The target is a cupin type-2 domain-containing protein.

Target sequence: MNNMPFYKVNELPATEMLEGVFRRAVYLDKVMLTFFDFEPGREIPEHSHPHEQISYVLEGEMIFTLDGETRTLHAGEGATIPANAPHSATFPGTARVVDAWHPLRQDYK

Starting minibinder sequence: EINLKIDTNPTSADDASDAINSYFQEYYKQGGRTSDLSASTKKLLKEAFDNFIRLIKEEGLDESDFGTAFLLYKQVFN

This is the structural model for those sequences.
Amino acid sequence: MNNMPFYKVNELPATEMLEGVFRRAVYLDKVMLTFFDFEPGREIPEHSHPHEQISYVLEGEMIFTLDGETRTLHAGEGATIPANAPHSATFPGTARVVDAWHPLRQDYK
Amino acid sequence: EINLKIDTNPTSADDASDAINSYFQEYYKQGGRTSDLSASTKKLLKEAFDNFIRLIKEEGLDESDFGTAFLLYKQVFN
Repeated sequence: MNNMPFYKVNELPATEMLEGVFRRAVYLDKVMLTFFDFEPGREIPEHSHPHEQISYVLEGEMIFTLDGETRTLHAGEGATIPANAPHSATFPGTARVVDAWHPLRQDYK
Repeated sequence: EINLKIDTNPTSADDASDAINSYFQEYYKQGGRTSDLSASTKKLLKEAFDNFIRLIKEEGLDESDFGTAFLLYKQVFN
């Protein structure tokens, strides 16, 4: 699973990470993508981590707060999240988001 | 009411994290929602989370390797 050279996101196993938040992952030794599906009204509480993260909205809206500054991001928009920067998100409707990670989120494997 | 057991006093942070994550994965699989957790279940979950946080600290581990369990804590208790 982890080192498949070719994949389809909809065939990857999904983990319901939080109520109404579904995560799928592909990764190598040093780079990870996670594909998130959000049900309407979901929230990722404010947190931080040493991993660098790039978030990109595939579908829907993500109301994203980074270092206290809030933006509504639509499909084709995203955020760059430096190591240890506090951030949170809310999803008023259905949303699909891809995140890139370095180093790997070991708990997302 | 969904009736699942959780080990509230595992011997390692990894086992504590696994217990918490597995509880919620099964809870959601059975159709459980956070709003439906009973007061008695929340008391057991709080004990499990408190012991998990203690074990991370005692073992000198990096919290970032357990981020999902921390998000679950915030969803349930914040």

All structures and effects on binding described here come from a structure prediction model, not from laboratory measurement.

## Variant 1: R33K and Q75S

Together, R33K and Q75S are expected to improve binding over the starting design. In a binder loop, Arg33 forms salt bridges with target Glu16 and Glu19, whereas Lys33 only rests against Glu19. In binder helix 3, Gln75 contacts target Leu18 and hydrogen bonds to the Glu19 backbone, whereas Ser75 just grazes Leu18. These lost contacts do not explain the gain, and neither change can be credited alone. The variant becomes the working design.

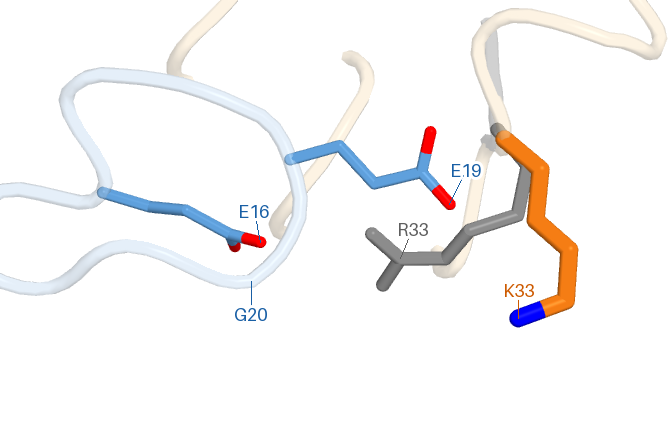
R33K is shown with the old side chain in gray, the new one in orange and target Glu16, Glu19 and Gly20 in blue. In every panel, a dashed line is a polar contact in that particular model; only those that persist from model to model count as bonds in the text.

## Variant 2: T11K and L72Y

Carrying T11K and L72Y, the binder is predicted to be severely impaired relative to the working design. Its loop residue Thr11 has no stable target contact, while Leu72 in helix 3 lies against target Leu18. After the changes, the binder cannot be placed reliably. Tyrosine may fit this hydrophobic contact poorly, although T11K could also contribute. Neither change is kept.

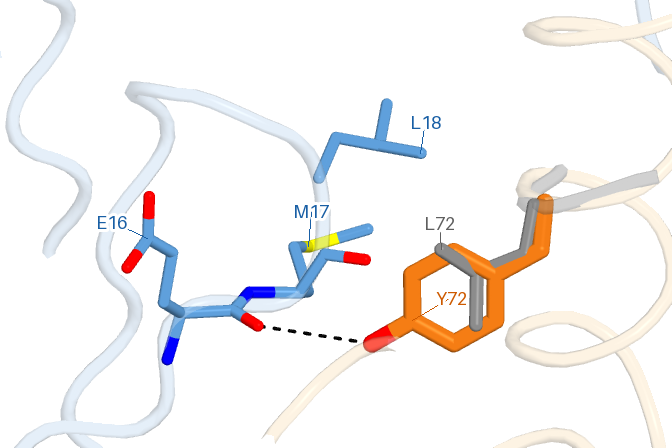
L72Y is shown with target Glu16, Met17 and Leu18.

## Variant 3: L72D

The prediction for L72D is that binding is sharply down. The contact between binder Leu72 and target Leu18 gives way to an uncertain binding arrangement. A charged carboxylate is costly to remove from water and probably makes a poor neighbour for a nonpolar leucine. The working design retains Leu72.

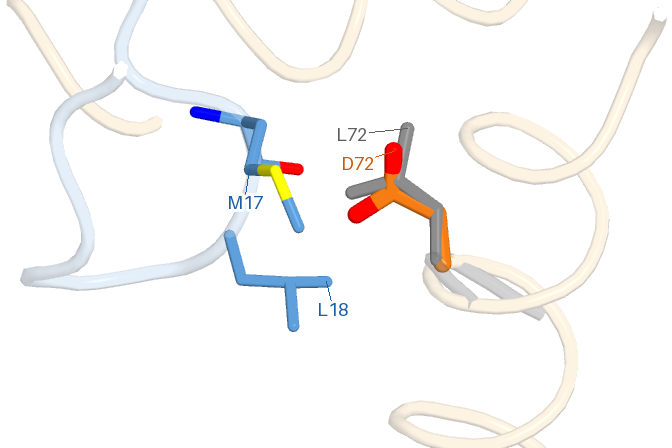
L72D is shown with target Met17 and Leu18.

## Variant 4: Y28F and K74H

What Y28F and K74H do to modelled binding is weaken it. In binder helix 1, Phe28 preserves the contacts of Tyr28 with target Glu16, Leu18 and Glu19, but loses the hydrogen bond to the Glu19 backbone. In binder helix 3, His74 still meets target Pro45, but lacks the bond that Lys74 makes to the target backbone at Glu46. Either loss could account for the decline, and both changes are discarded.

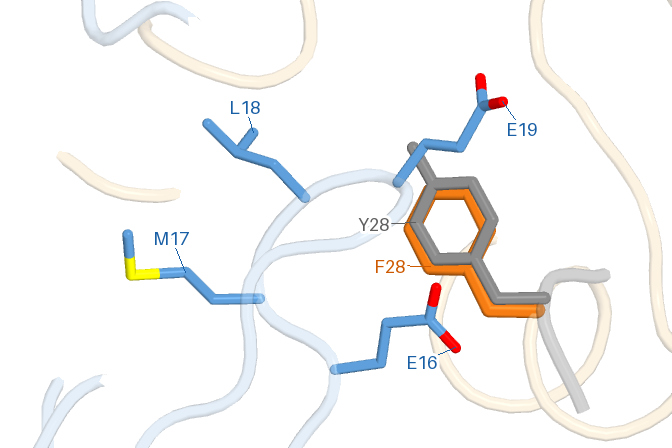
Y28F is shown with target Glu16, Met17, Leu18 and Glu19.

## Variant 5: Y28A and L72G

If tested, the pair Y28A and L72G is expected to come out far behind the working design. It removes two binder side chains that meet target Leu18, including the ring that also covers Glu16 and Glu19, and no dependable complex emerges. Lost packing is a likely cause, and glycine may also loosen helix 3. The working design stays as it is.

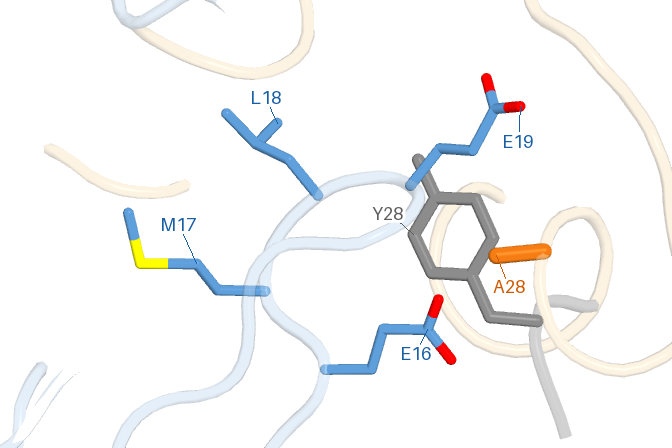
Y28A is shown with target Glu16, Met17, Leu18 and Glu19.

## Variant 6: Y28W

Introducing Y28W increases the binder's predicted affinity. Binder Trp28 gives up the hydrogen bond to the target Glu19 backbone, but adds Met17 to the existing contacts with Glu16, Leu18 and Glu19. Elsewhere, binder Asp65 gains a contact with target Gln106, and binder Lys33 largely withdraws from Glu19. The broader indole ring plausibly covers enough of this target strand to outweigh the missing bond. Y28W joins the working design.

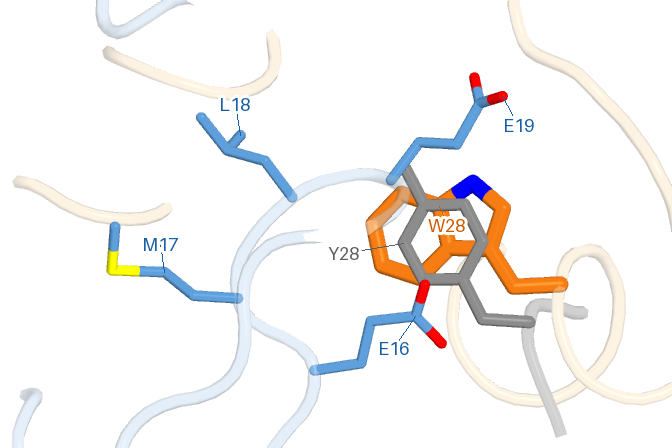
Y28W is shown with target Glu16, Met17, Leu18 and Glu19.

## Variant 7: K33Y

K33Y is expected to weaken binding. Lysine and tyrosine at this binder loop position both only brush target Glu19, so the contacts offer no explanation. Losing a positive charge near the acidic target residues Glu16 and Glu19 is one possible cause. Lys33 is retained.

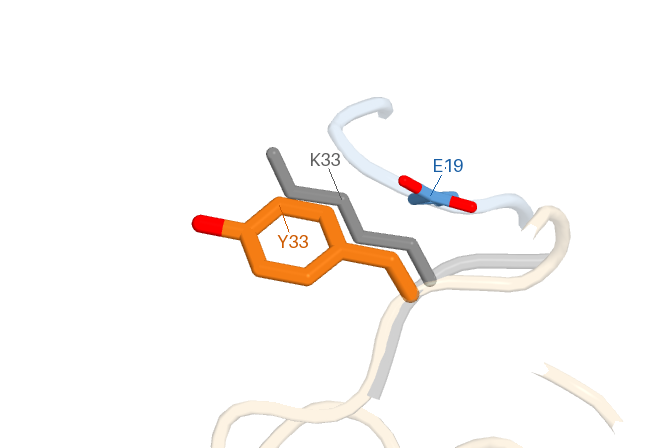
K33Y is shown with target Glu19.

## Variant 8: S64Q and L71H

With S64Q and L71H, the binder is computed to bind much less well than the working design. Beforehand, Ser64 and Leu71 of binder helix 3 sit against a target loop, the first at Pro50 and the second at Pro45 and His47. Afterwards, the binder's placement is unreliable. Glutamine may crowd the loop, or histidine may be too polar to replace leucine, but the effects cannot be separated. Both changes are dropped.

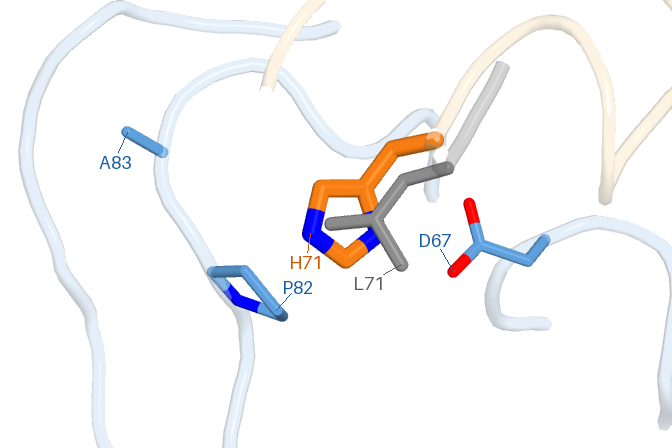
L71H is shown with the old binder superimposed on the new pose, alongside target Asp67, Pro82 and Ala83.

## Variant 9: N9G

For N9G, the prediction is that binding is essentially flat. Neither asparagine nor glycine at this binder loop position makes a persistent target contact, which is consistent with the neutral outcome. The change is not carried forward.

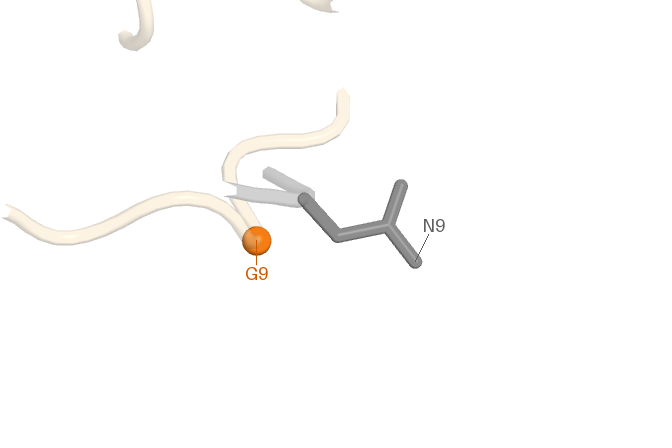
N9G is shown with no target residue close enough to draw.

## Variant 10: K33G and D65A

The computed effect of K33G and D65A is to weaken binding greatly. Binder position 33 remains in marginal contact with target Glu19. In binder helix 3, Asp65 rests on target Gln106, whereas Ala65 only skims Asp107. That lost contact, the missing lysine charge or a more flexible loop could each contribute. Neither change is adopted.

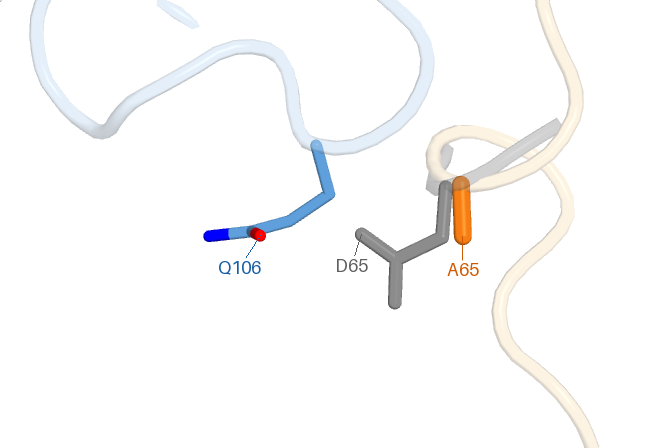
D65A is shown with target Gln106.

## Variant 11: W28N and K74F

In a test, a binder with W28N and K74F is predicted to fall far behind the working design. Binder Trp28 spans target Glu16 through Glu19, and binder Lys74 engages target Pro45 and the Glu46 backbone. With both replaced, no well-defined complex is obtained. Asparagine offers much less surface than tryptophan, and a phenylalanine side chain cannot supply lysine's hydrogen bond, so both patches may suffer. The pair is set aside.

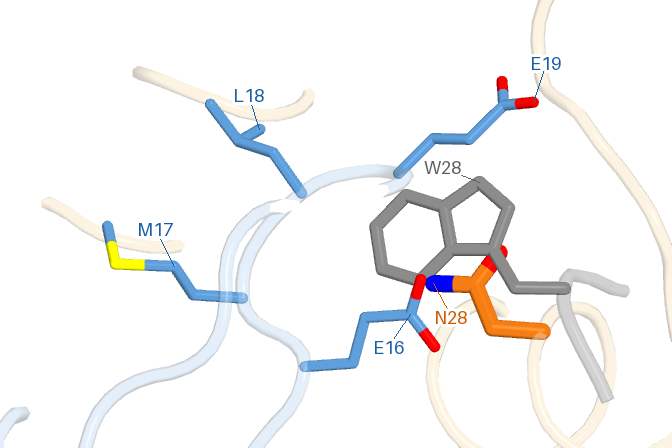
W28N is shown with target Glu16, Met17, Leu18 and Glu19.

## Variant 12: V76L

Introducing V76L lowers the modelled affinity. Neither residue at this helix 3 position contacts the target consistently, yet contacts shift along the helix. Binder Ser64 moves from target Pro50 to His49, and binder Asp65 leaves target Gln106. Binder Thr68 gains a contact with target Met17 but loses a hydrogen bond to Asp107. The larger side chain may therefore act indirectly, by altering how the helix sits. Val76 is retained.

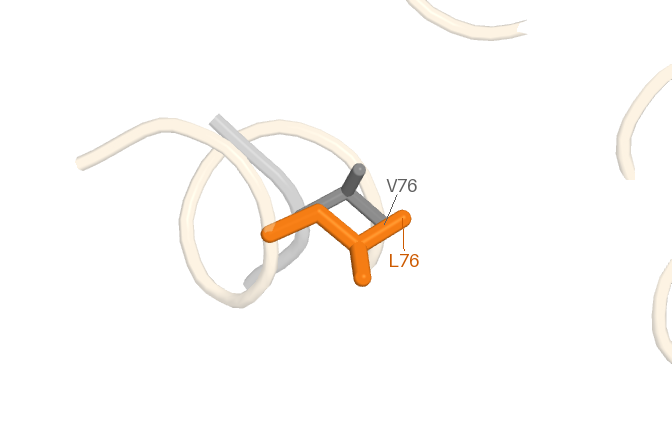
V76L is shown with no target residue close enough to draw.

## Variant 13: P10M and S40E

P10M and S40E are together expected to improve binding. Binder position 10 lies in a loop and position 40 in helix 2, and neither holds a target contact before or after. The contacts thus leave the gain unexplained, although an effect on the binder's own fold is conceivable. Both changes enter the working design, with their separate contributions unknown.

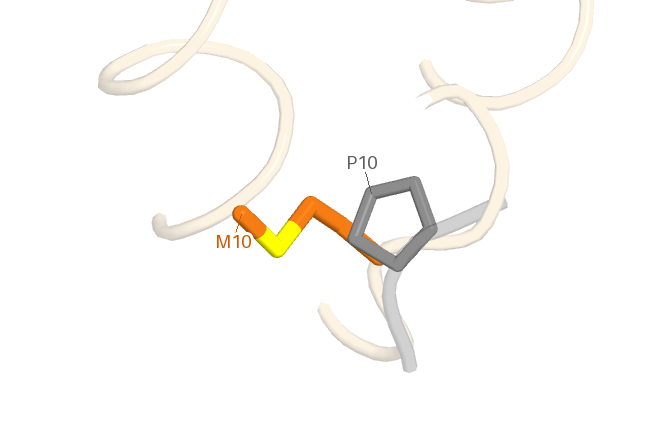
P10M is shown with no target residue close enough to draw.

## Variant 14: F66Y and L71Y

Carrying F66Y and L71Y, the binder has poorer predicted binding than the working design. In binder helix 3, position 66 only grazes target Asp107 with either ring. Binder Tyr71 keeps leucine's contacts with target Pro45 and His47, adds Met17 and Leu18, and hydrogen bonds to His47 and Arg105. Binder Ser64 also gains target His49, but binder Thr68 loses a hydrogen bond to target Arg23. The added contacts may not repay that loss or the cost of burying a hydroxyl group, and F66Y may share the responsibility. Neither change is kept.

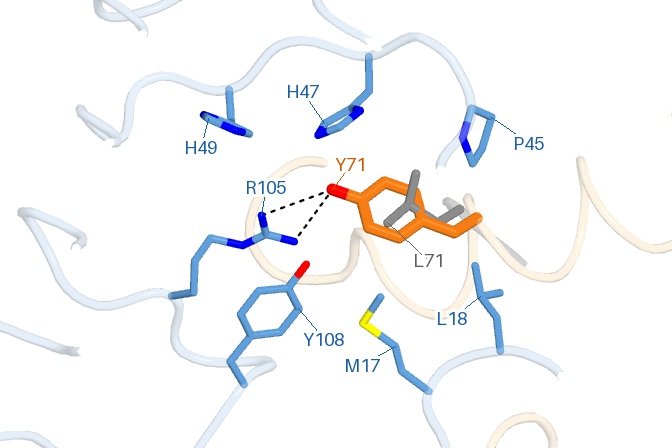
L71Y is shown with target Met17, Leu18, Pro45, His47, His49, Arg105 and Tyr108.

## Variant 15: L72G

For L72G, computed binding is steeply down. Binder Leu72 sits against target Leu18, which Gly72 scarcely reaches. This change is damaging even without a change at position 28, probably because it removes a hydrophobic contact and makes helix 3 less stable. Leu72 stays.

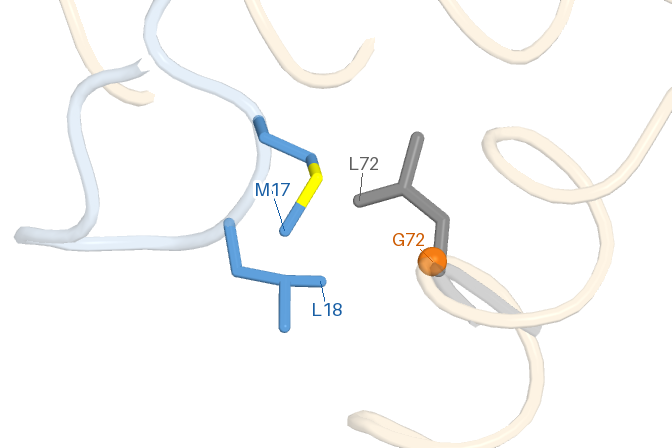
L72G is shown with target Met17 and Leu18.

## Variant 16: D65H and L72N

The predicted effect of D65H and L72N is to weaken binding severely. Binder His65 preserves aspartate's contact with target Gln106, whereas binder Asn72 trades leucine's packing against target Leu18 for glancing contacts with Met17 and Leu18. Binder Thr68 also loses its hydrogen bond to target Arg23. The single changes at position 72 make L72N the likelier cause, though D65H is not excluded. Both are discarded.

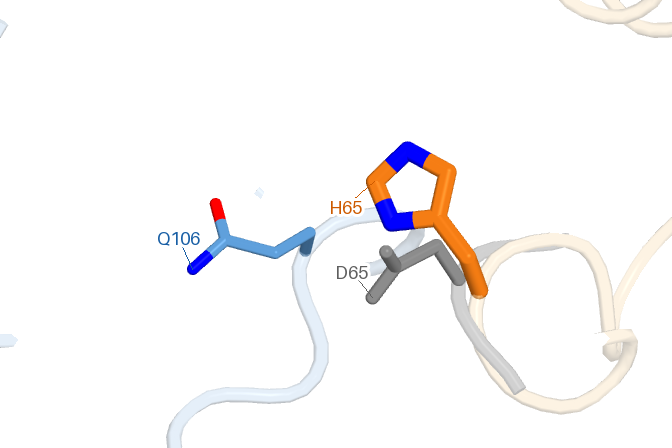
D65H is shown with target Gln106.

## Final design

The best design overall is variant 13, which carries P10M, Y28W, R33K, S40E and Q75S. It is predicted to bind far better than the starting design, and its interface is modelled with confidence.

Final sequence: EINLKIDTNMTSADDASDAINSYFQEYWKQGGKTSDLSAETKKLLKEAFDNFIRLIKEEGLDESDFGTAFLLYKSVFN

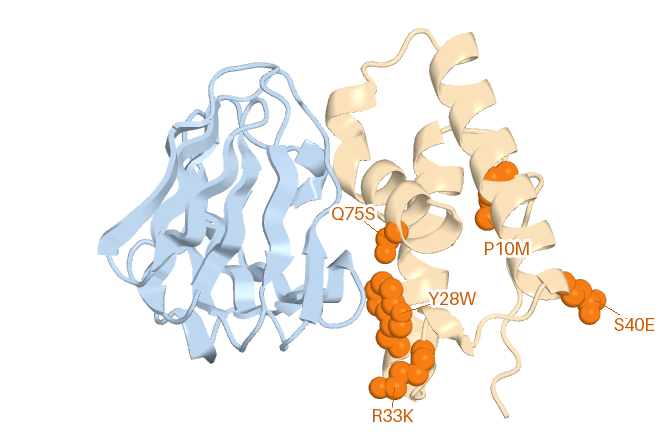
The whole final complex is shown with the target in pale blue, the binder in pale orange and the side chains that differ from the start as orange spheres.

The predictions favor a binder that covers target Leu18 with a large aromatic residue at position 28, preferably tryptophan, and a leucine at position 72. Against the target loop from Pro45 to His47, they favor a nonpolar Leu71 and a Lys74 able to hydrogen bond to the backbone, although this evidence comes from paired changes. Binder Lys33, near the target's acidic residues, is preferred to tyrosine.

The modelled interface also includes hydrogen bonds from binder Thr34 to target Glu19, from binder Gly67 and Thr68 to target Asp107, and from Thr68 to target Arg23, though no variant probes these binder positions. Binder Ser64 and Asp65 complete it at target Pro50 and Gln106, respectively.

The predictions argue most strongly against small, polar or charged replacements for binder Leu72, and paired changes also caution against tyrosine there and against small residues at position 28. They disfavor extra bulk at position 76, despite its lack of a stable target contact, and they do not reliably reward a design simply for making more contacts.